# Editing a nanobody against an archease domain-containing protein

The target was an archease domain-containing protein from an Acidobacteriota bacterium.

Target sequence: MFEIIDHIADVRLRVRASSLQELFADAMRGMFAVMHAQPGETRVEHSVVVHEAADTTSLLVDFLNEVLHRAHVAHEMFDAAHFTRLDATSCEATLSGFASATFDEDVKAVTYHEAEVHKTGDEWTTMLVFDI

Starting nanobody, numbered sequentially along the chain: QVQLVEYGGGSVQAGGYLRLSCVASGSISSLLVVGWYRQAPGKERELVASIFRYGSTYYADSVKGRFTISRDNAKNTVYLQMNSLKPEDTAVYYCAASSLGGILFEYWGQGTQVTVSS

Structure prediction before any mutation:
């Protein structure tokens, strides 16, 4: 007799912001916090473009997954985003951060599952689920 | 479900060029990210280049300026144009793709050999 127990821990992040730009920036910073990212000494910039997402929730998830991919393949982390475009379904941003980053936690993906961007009055909120 | 098949591997002399193709098949018509990895004998697999559905690209420093990744969504095909090839580019090249993005590459090809002789 054998038993395979497959246990995947998910991490949830709630973000609140006064603008869509800050929602995206804080979601990115929150993702690096989940990873326990530690910066190197050298500053770097990286451009991200996402066009024609299905909706604003999908836009955020696609943005974060592109950032996550860059972080792992280039060993970089980012602490700021300057948006030259951000609307309901598209964004163009320059990210600022650090080279030679290390991560203590293995975040594999930002999932679409249970992700949901809301605006209530002047406040933007979202829940995000990270696959670890 | 997506299946990936690589084409275009082979042997060339240093300074030559090759173009690899990765043809995706199955029910998915849109892949969020496609990457080319390579593995030389005795070395760890490394990401060479990647392209997102929206056009963002990444290149490893060792190939920047020499390799170009491109995507033809109508053909479900991703290309890697490899120019100015060096003996150190000798490796098995793998296509990998994800519909989720990030670092979760759920689809992998079987690989194609590239050999660059001096």
């Amino acid at each position: 007799m054998f038993e395979i127990i497959d246990h995947i821990a998910d991490v949830r992040l709630r973000v609140r912001a006064s603008s869509l730009q800050e929602l995206f920036a804080d979601a990115m910073r929150g993702m690096f916090a989940v990873m326990h990212a530690q910066p190197g000494e050298t500053r770097v910039e990286h451009s991200v473009v996402v066009h024609e997402a299905a909706d604003t929730t999908s836009l955020l998830v696609d943005f974060l997954n592109e950032v996550l991919h860059r972080a792992h393949v280039a060993h970089e982390m980012f602490d700021a985003a300057h948006f030259t475009r951000l609307d309901a379904t598209s964004c163009e941003a320059t990210l600022s951060g650090f080279a030679s980053a290390t991560f203590d936690e293995d975040v594999k993906a930002v999932t679409y599952h249970e992700a949901e961007v809301h605006k209530t009055g002047d406040e933007w909120t979202t829940m995000l689920v990270f696959d670890i | 479900q997506v299946q990936l098949v690589e084409y275009g591997g082979g042997s060339v002399q240093a300074g030559g060029y090759l173009r690899l193709s990765c043809v995706a098949s199955g029910s998915i018509s849109s892949l969020l990210v496609v990457g080319w990895y390579r593995q030389a004998p005795g070395k760890e697999r490394e990401l060479v280049a990647s392209i997102f559905r929206y056009g963002s690209t990444y290149y490893a420093d060792s190939v920047k300026g020499r390799f170009t990744i491109s995507r033809d969504n109508a053909k479900n095909t991703v290309y890697l144009q490899m120019n100015s090839l060096k003996p150190e580019d000798t490796a098995v090249y793998y296509c990998a793709a994800s519909s989720l993005g990030g670092i979760l590459f759920e689809y992998w090809g079987q690989g194609t050999q590239v050999t660059v002789s001096s």

Every structure and outcome described here came from computational prediction, and none was measured.

## Round 1: S56R/Y58F/L100R

S56R/Y58F/L100R ranked lower than the starting nanobody, which remained the working design. In the binder's CDR2, S56 had hydrogen-bonded to target E66, while Y58 had rested against target V73 and A74 and hydrogen-bonded to the V73 backbone. In CDR3, the backbone of L100 had bonded to target N65.

The variant could not be placed reliably on the target, so its new contacts were unknown. Losing the tyrosine hydroxyl or fitting in bulky, charged arginines may have been costly, but the edits were not tested separately.

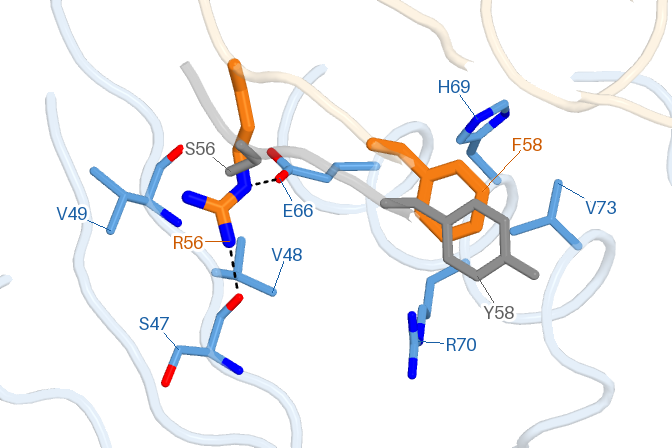
Binder edits S56R/Y58F near target V49, E66, R70 and V73, with old side chains in gray, new ones in orange and target residues in blue. In every panel, a dashed line is a polar contact in that particular model; the text counts only contacts that most of the models share.

## Round 2: S56N/G102E

With S56N/G102E, the nanobody was predicted to bind worse, and neither edit was kept. Binder S56 had offered a compact hydrogen-bonding group to target E66, and the backbone of G102 in CDR3 had bonded to target H69. No dependable binding arrangement emerged afterward. Asparagine can also form hydrogen bonds, but its reach differs from serine's, and glutamate added bulk and charge where there had been no side chain. Either could have disturbed the fit.

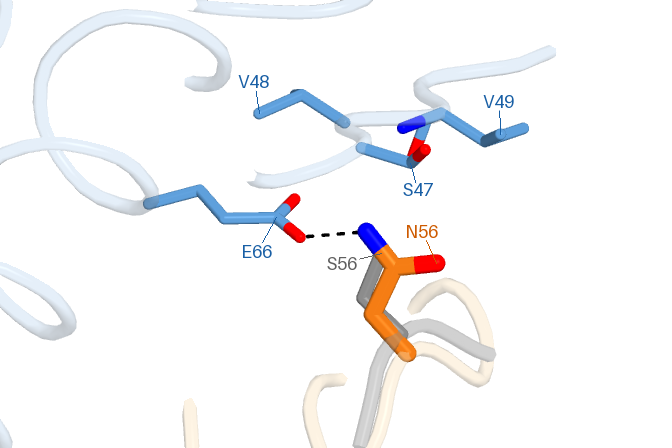
Binder edit S56N with target S47, V48, V49 and E66.

## Round 3: L32F/S50H/L100M

L32F/S50H/L100M ranked below the working design and was dropped. Binder L32, in CDR1, had only grazed target D62 and N65. Binder S50, in CDR2, had hydrogen-bonded to target H69, and the binder's L100 backbone to target N65. The variant's placement was uncertain. Crowding by the new rings was one possibility, though no single edit could be blamed.

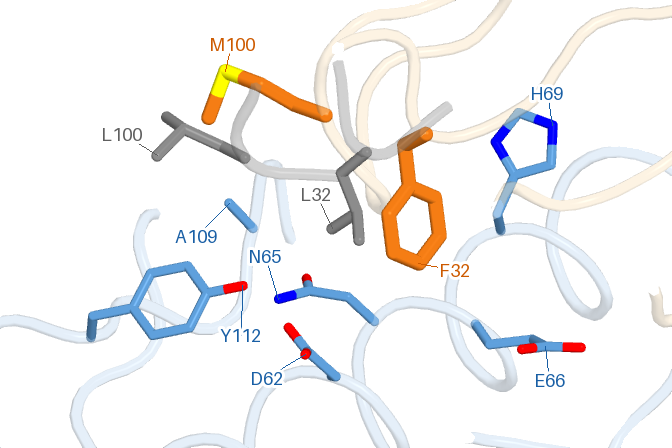
Binder edits L32F/L100M with target D62, N65, E66, H69 and A109.

## Round 4: Y58R/G102D/L104V

The Y58R/G102D/L104V variant ranked lower, leaving the working design unchanged. Binder Y58 had covered target V73 and A74, the binder's G102 backbone had bonded to target H69, and L104 in CDR3 had leaned on target K108 and A109. The prediction did not establish what replaced these contacts. Arginine may have suited the nonpolar V73 and A74 patch less well than an aromatic ring, but the CDR3 edits could equally have been responsible.

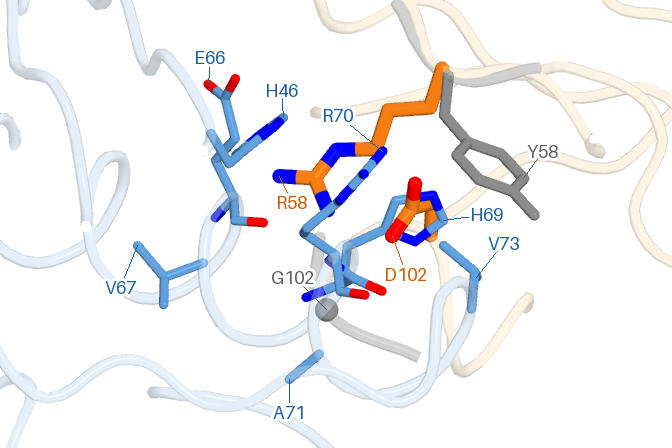
Binder edits Y58R/G102D, laid onto the earlier design's pose, with target E66, H69, R70 and V73.

## Round 5: T57Y

T57Y alone was predicted to bind worse and was set aside. Binder T57, in CDR2, had made no consistent contact with the target, yet with tyrosine there the nanobody had no well-defined docking position. The contacts did not explain this result.

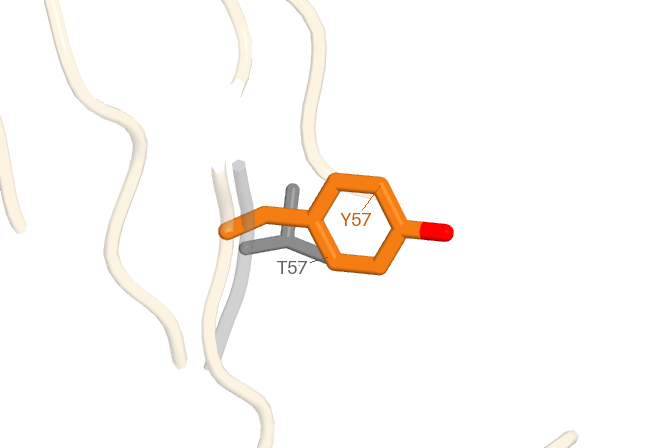
Binder edit T57Y, with no target residue close enough to be drawn.

## Round 6: Y58E/G101D/G102Q

Y58E/G101D/G102Q ranked lower and was not carried forward. It removed the binder ring that had lain on target V73 and A74 and replaced adjacent CDR3 glycines. Of these, G101 had brushed target N65 and K108, and G102 had bonded through its backbone to target H69. The new complex was too uncertain to read. Added negative charge may have been unwelcome on a surface bearing target D62 and E66, or the loop may have lost useful flexibility.

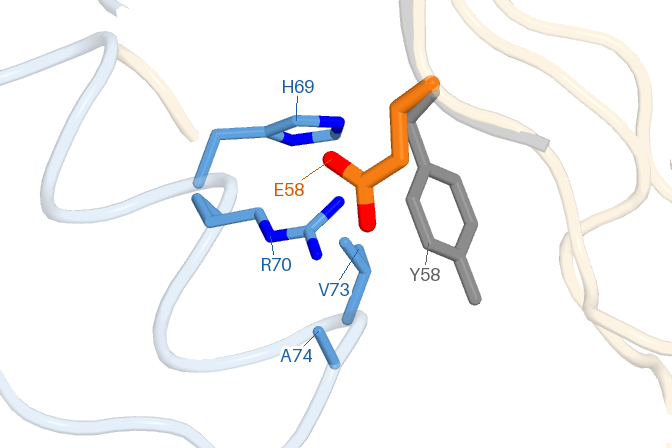
Binder edit Y58E, laid onto the earlier design's pose, with target H69, R70, V73 and A74.

## Round 7: L32Y/G102S

The pair L32Y/G102S was predicted to bind worse, so the starting sequence stayed in place. Binder L32 had lightly touched target D62 and N65, and binder G102 had made its backbone bond to target H69. Both edits added size and a hydroxyl, but without a trustworthy model of the complex, neither could be tied to the outcome.

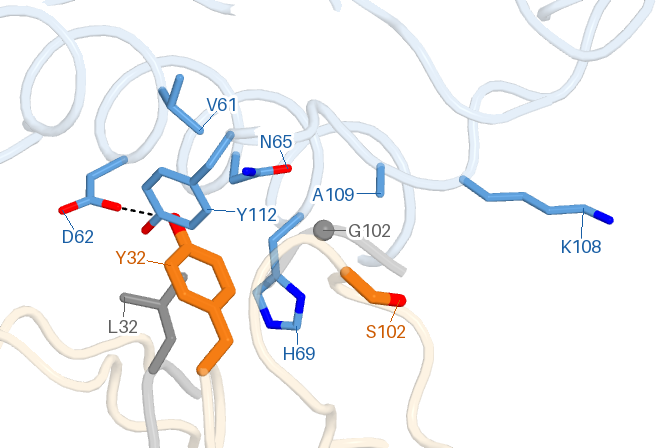
Binder edits L32Y/G102S with target D62, N65, H69 and K108.

## Round 8: L104G

L104G ranked higher and gave the new working design. Binder L104 had packed against target K108 and A109, whereas glycine made no steady contact. The rest of CDR3 adjusted: binder L100 now reached target A109, and the binder's G101 backbone bonded to target N65. In exchange, binder G102 lost its bond to target H69, and binder I103 lost its packing on target K108.

A side chain that touched the target had thus proved dispensable. Glycine's small size and permissive backbone plausibly let the loop settle more comfortably.

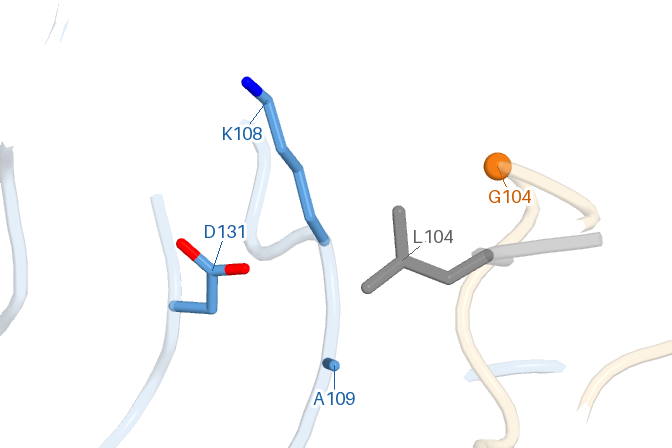
Binder edit L104G with target K108, A109 and D131.

## Round 9: F52Y/T57Y/G102S

Adding F52Y/T57Y/G102S gave a design predicted to bind better, and all three edits were kept. In CDR2, binder F52 had lain against target N65, E66 and H69. Tyrosine kept the packing on E66 and H69 and added a hydrogen bond to H69. Binder Y57, like the threonine before it, had no steady partner, and binder position 102 made only glancing contacts before and after.

The nanobody also shifted on the target. Binder L32 moved from target N65 to H69, binder S56 bonded to the target V49 backbone, and binder Y58 gained packing on target R70. Binder L47, in the framework, left target V73, and binder S50 lost its bond to target H69. F52Y offered the clearest chemical explanation, though this round could not isolate it.

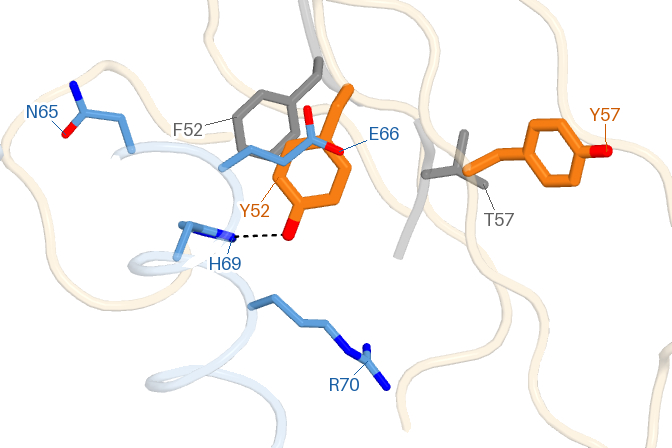
Binder edits F52Y/T57Y with target N65, E66, H69 and R70.

## Round 10: Y52F

The reversion Y52F ranked far lower, and tyrosine stayed. Binder Y52 had packed on target E66 and H69 and hydrogen-bonded to H69. Removing only its hydroxyl left no reliable binding arrangement, suggesting that this group helped hold the shifted interface together. Phenylalanine had supported a defined complex in the starting design, so the hydroxyl's value apparently depended on the surrounding sequence.

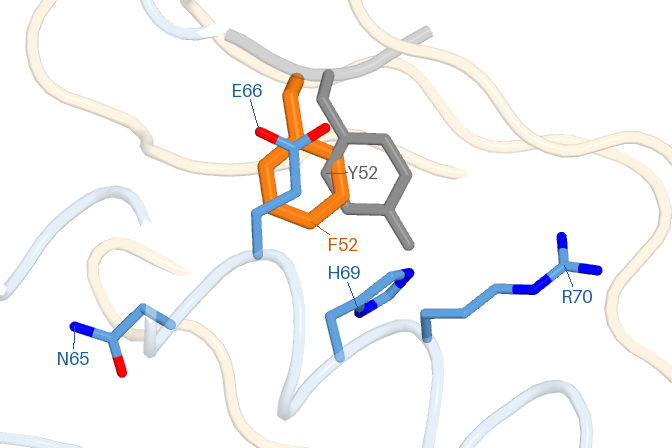
Binder edit Y52F with target N65, E66, H69 and R70.

## Round 11: L32T

L32T was predicted to bind far worse and was discarded. Binder L32 had rested against target H69, and with threonine the prediction failed to settle on a placement. The shorter, more polar side chain probably could not supply the same packing against the histidine ring.

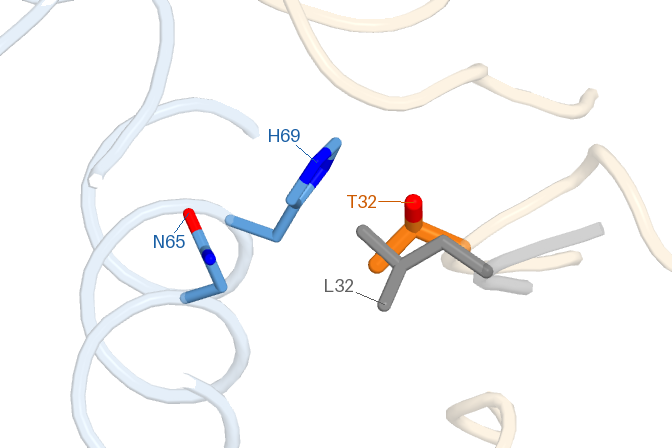
Binder edit L32T with target N65 and H69.

## Round 12: Y52M

Y52M ranked lower, so the working design kept Y52. Methionine still packed on target E66 and H69 but lacked the hydrogen bond to H69. The nanobody shifted and recovered earlier contacts: binder L32 with target N65, binder L47 with target V73, and binder S50 with target H69. It gave up the contacts that binder L32, S56 and Y58 had gained in round 9.

This supported a role for tyrosine in setting the orientation. Methionine cost less than phenylalanine had, perhaps because its flexible chain adapted more readily than a rigid ring.

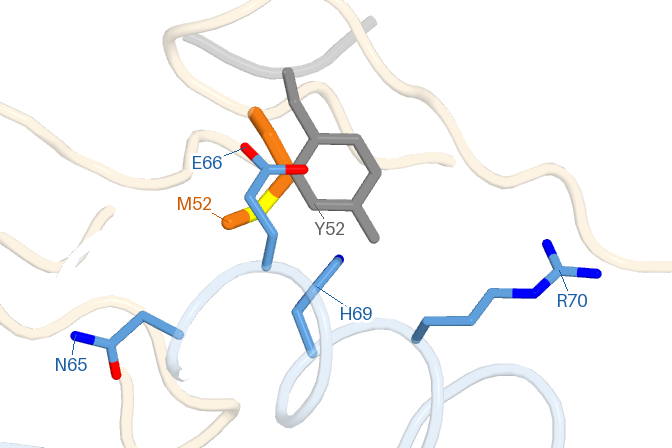
Binder edit Y52M with target N65, E66, H69 and R70.

## Round 13: Y54S/Y58D/S98R

With Y54S/Y58D/S98R, the design ranked far lower, and the edits were dropped. In CDR2, binder Y54 had packed on target V50 and D62 and hydrogen-bonded to D62, while binder Y58 had lain along target R70. Binder S98, in CDR3, had just reached target H69. No convincing complex was obtained for the variant. Stripping away aromatic surface and pushing a long arginine toward target H69 were both plausible causes.

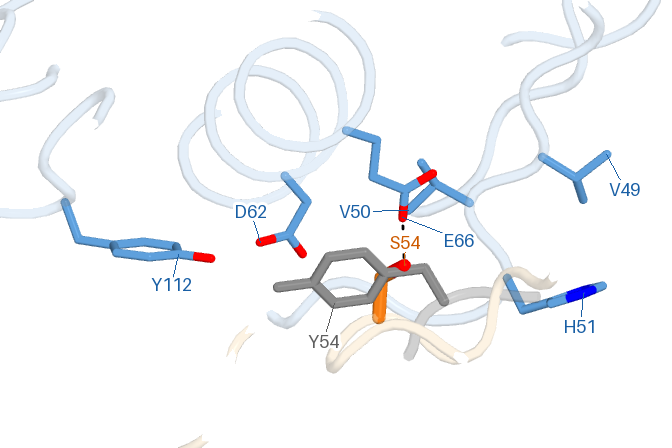
Binder edit Y54S with target V49, V50, H51 and D62.

## Round 14: L32Y/S98A

L32Y/S98A was predicted to bind far better and became part of the working design. Where binder L32 had touched target H69, Y32 packed on target E66 and hydrogen-bonded to it. Tyrosine suits glutamate because its ring can cover the carbon chain while its hydroxyl meets the carboxylate. Binder A98, like serine, only skimmed target H69.

Elsewhere, binder L47 regained target V73, and binder Y54 left target D62 to pack on target V49 and bond to the target H51 backbone. Binder I103 lost contact with target D106. Y32 seemed the likelier contributor, but S98A was never tested alone. L32Y had also appeared in the lower-ranked variant of round 7, so any benefit probably required other changes.

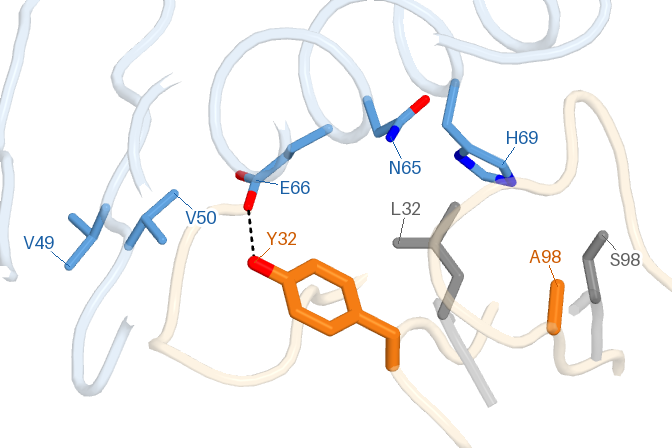
Binder edits L32Y/S98A with target N65, E66 and H69.

## Round 15: Y57F/G104D

Y57F/G104D ranked far below the working design and was not retained. Both binder positions had been hydrogen-bonding through their backbones, Y57 to target R70 and G104 to target H69. The variant's contacts could not be resolved. Phenylalanine could in principle have kept the backbone bond, so suspicion fell more on aspartate, which added charge and restricted a backbone lying close to the target. The paired edits left that unproven.

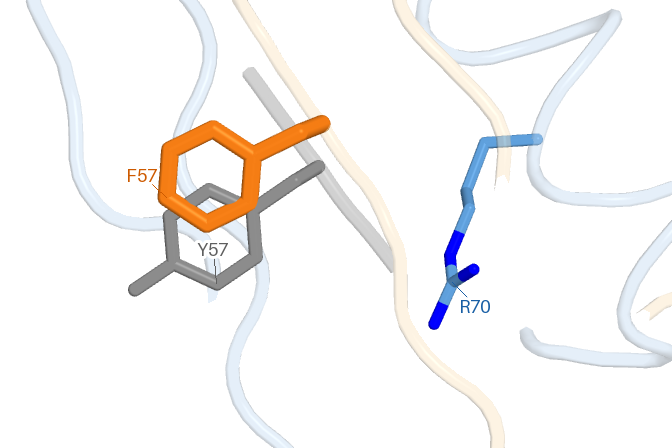
Binder edit Y57F with target R70.

## Round 16: Y32L/Y52F/G104L

Restoring three starting residues with Y32L/Y52F/G104L gave a nanobody predicted to bind far worse, and the working design stood. Binder Y32 had engaged target E66, and the binder's G104 backbone had bonded to target H69. Binder Y52 had packed across target E66, H69 and R70, bonding to H69 and the R70 backbone. With both hydroxyls gone and the leucine back at 104, no clear binding mode remained. This agreed with rounds 8 and 10, without revealing each edit's share.

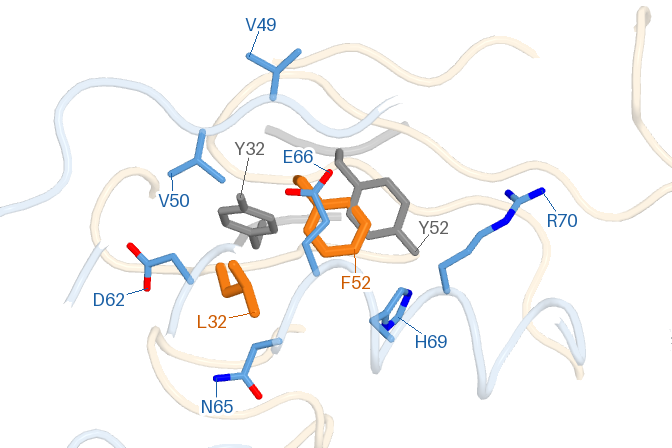
Binder edits Y32L/Y52F with target N65, E66, H69 and R70.

## Round 17: Y52L/F105Y

Y52L/F105Y ranked far lower and was rejected. Binder Y52 had combined packing with hydrogen bonds to target H69 and R70, and F105 in CDR3 had sat against target H69 and V73. The variant could not be positioned with confidence. Leucine's lack of a hydroxyl fitted the other losses at position 52, although a new hydroxyl near the nonpolar target V73 might also have hurt.

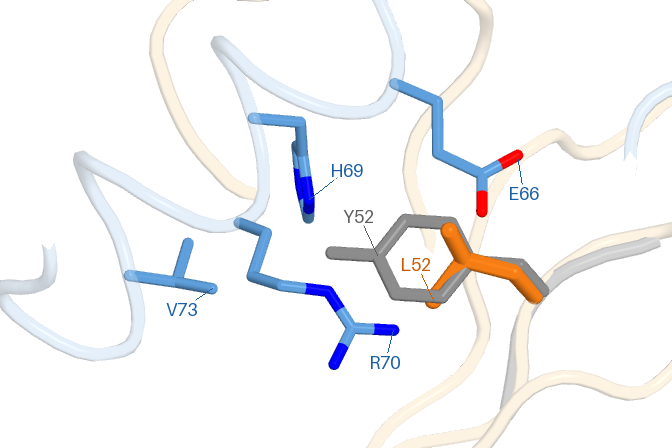
Binder edit Y52L, laid onto the earlier design's pose, with target E66, H69, R70 and V73.

## What the target asked of a binder

The best design overall came from round 14. It carried L32Y/F52Y/T57Y/S98A/G102S/L104G, ranked far higher than the start and had a confidently predicted interface.

Final sequence: QVQLVEYGGGSVQAGGYLRLSCVASGSISSLYVVGWYRQAPGKERELVASIYRYGSYYYADSVKGRFTISRDNAKNTVYLQMNSLKPEDTAVYYCAAASLGSIGFEYWGQGTQVTVSS

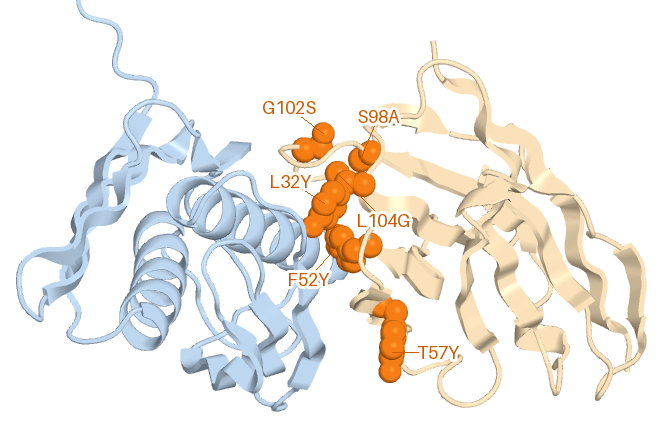
The whole final complex, with the target in pale blue, the binder in pale orange and side chains that differ from the start as orange spheres.

The predictions favored aromatic residues that could both pack and hydrogen-bond along the target helix bearing E66, H69 and R70. Tyrosine at binder position 52 had the strongest support, and tyrosine at 32, facing target E66, was favored together with alanine at 98. In CDR3, glycine was preferred to leucine at 104, where the backbone ultimately bonded to target H69.

Around this center, the favored design kept a small hydrogen-bonding serine at 56 for target E66 and the V49 backbone. Binder Y54 lay along target V49 to H51, and binder Y58 against target H46 and A74. Nonpolar binder residues completed the surface: V33 on target H69, L47 on target V73, F105 on both, L100 on target D62, N65 and E66, and I103 on target L68, H72 and K108. None of these positions was edited alone, so their preferences were less certain.

The predictions disfavored replacing binder Y52 or putting threonine at 32. Every variant that introduced a charged residue also ranked lower, though each carried several edits. Finally, L32Y, T57Y and G102S all appeared in lower-ranked variants before entering the best design, so what the predictions favored at one position appeared to depend on the rest of the binder.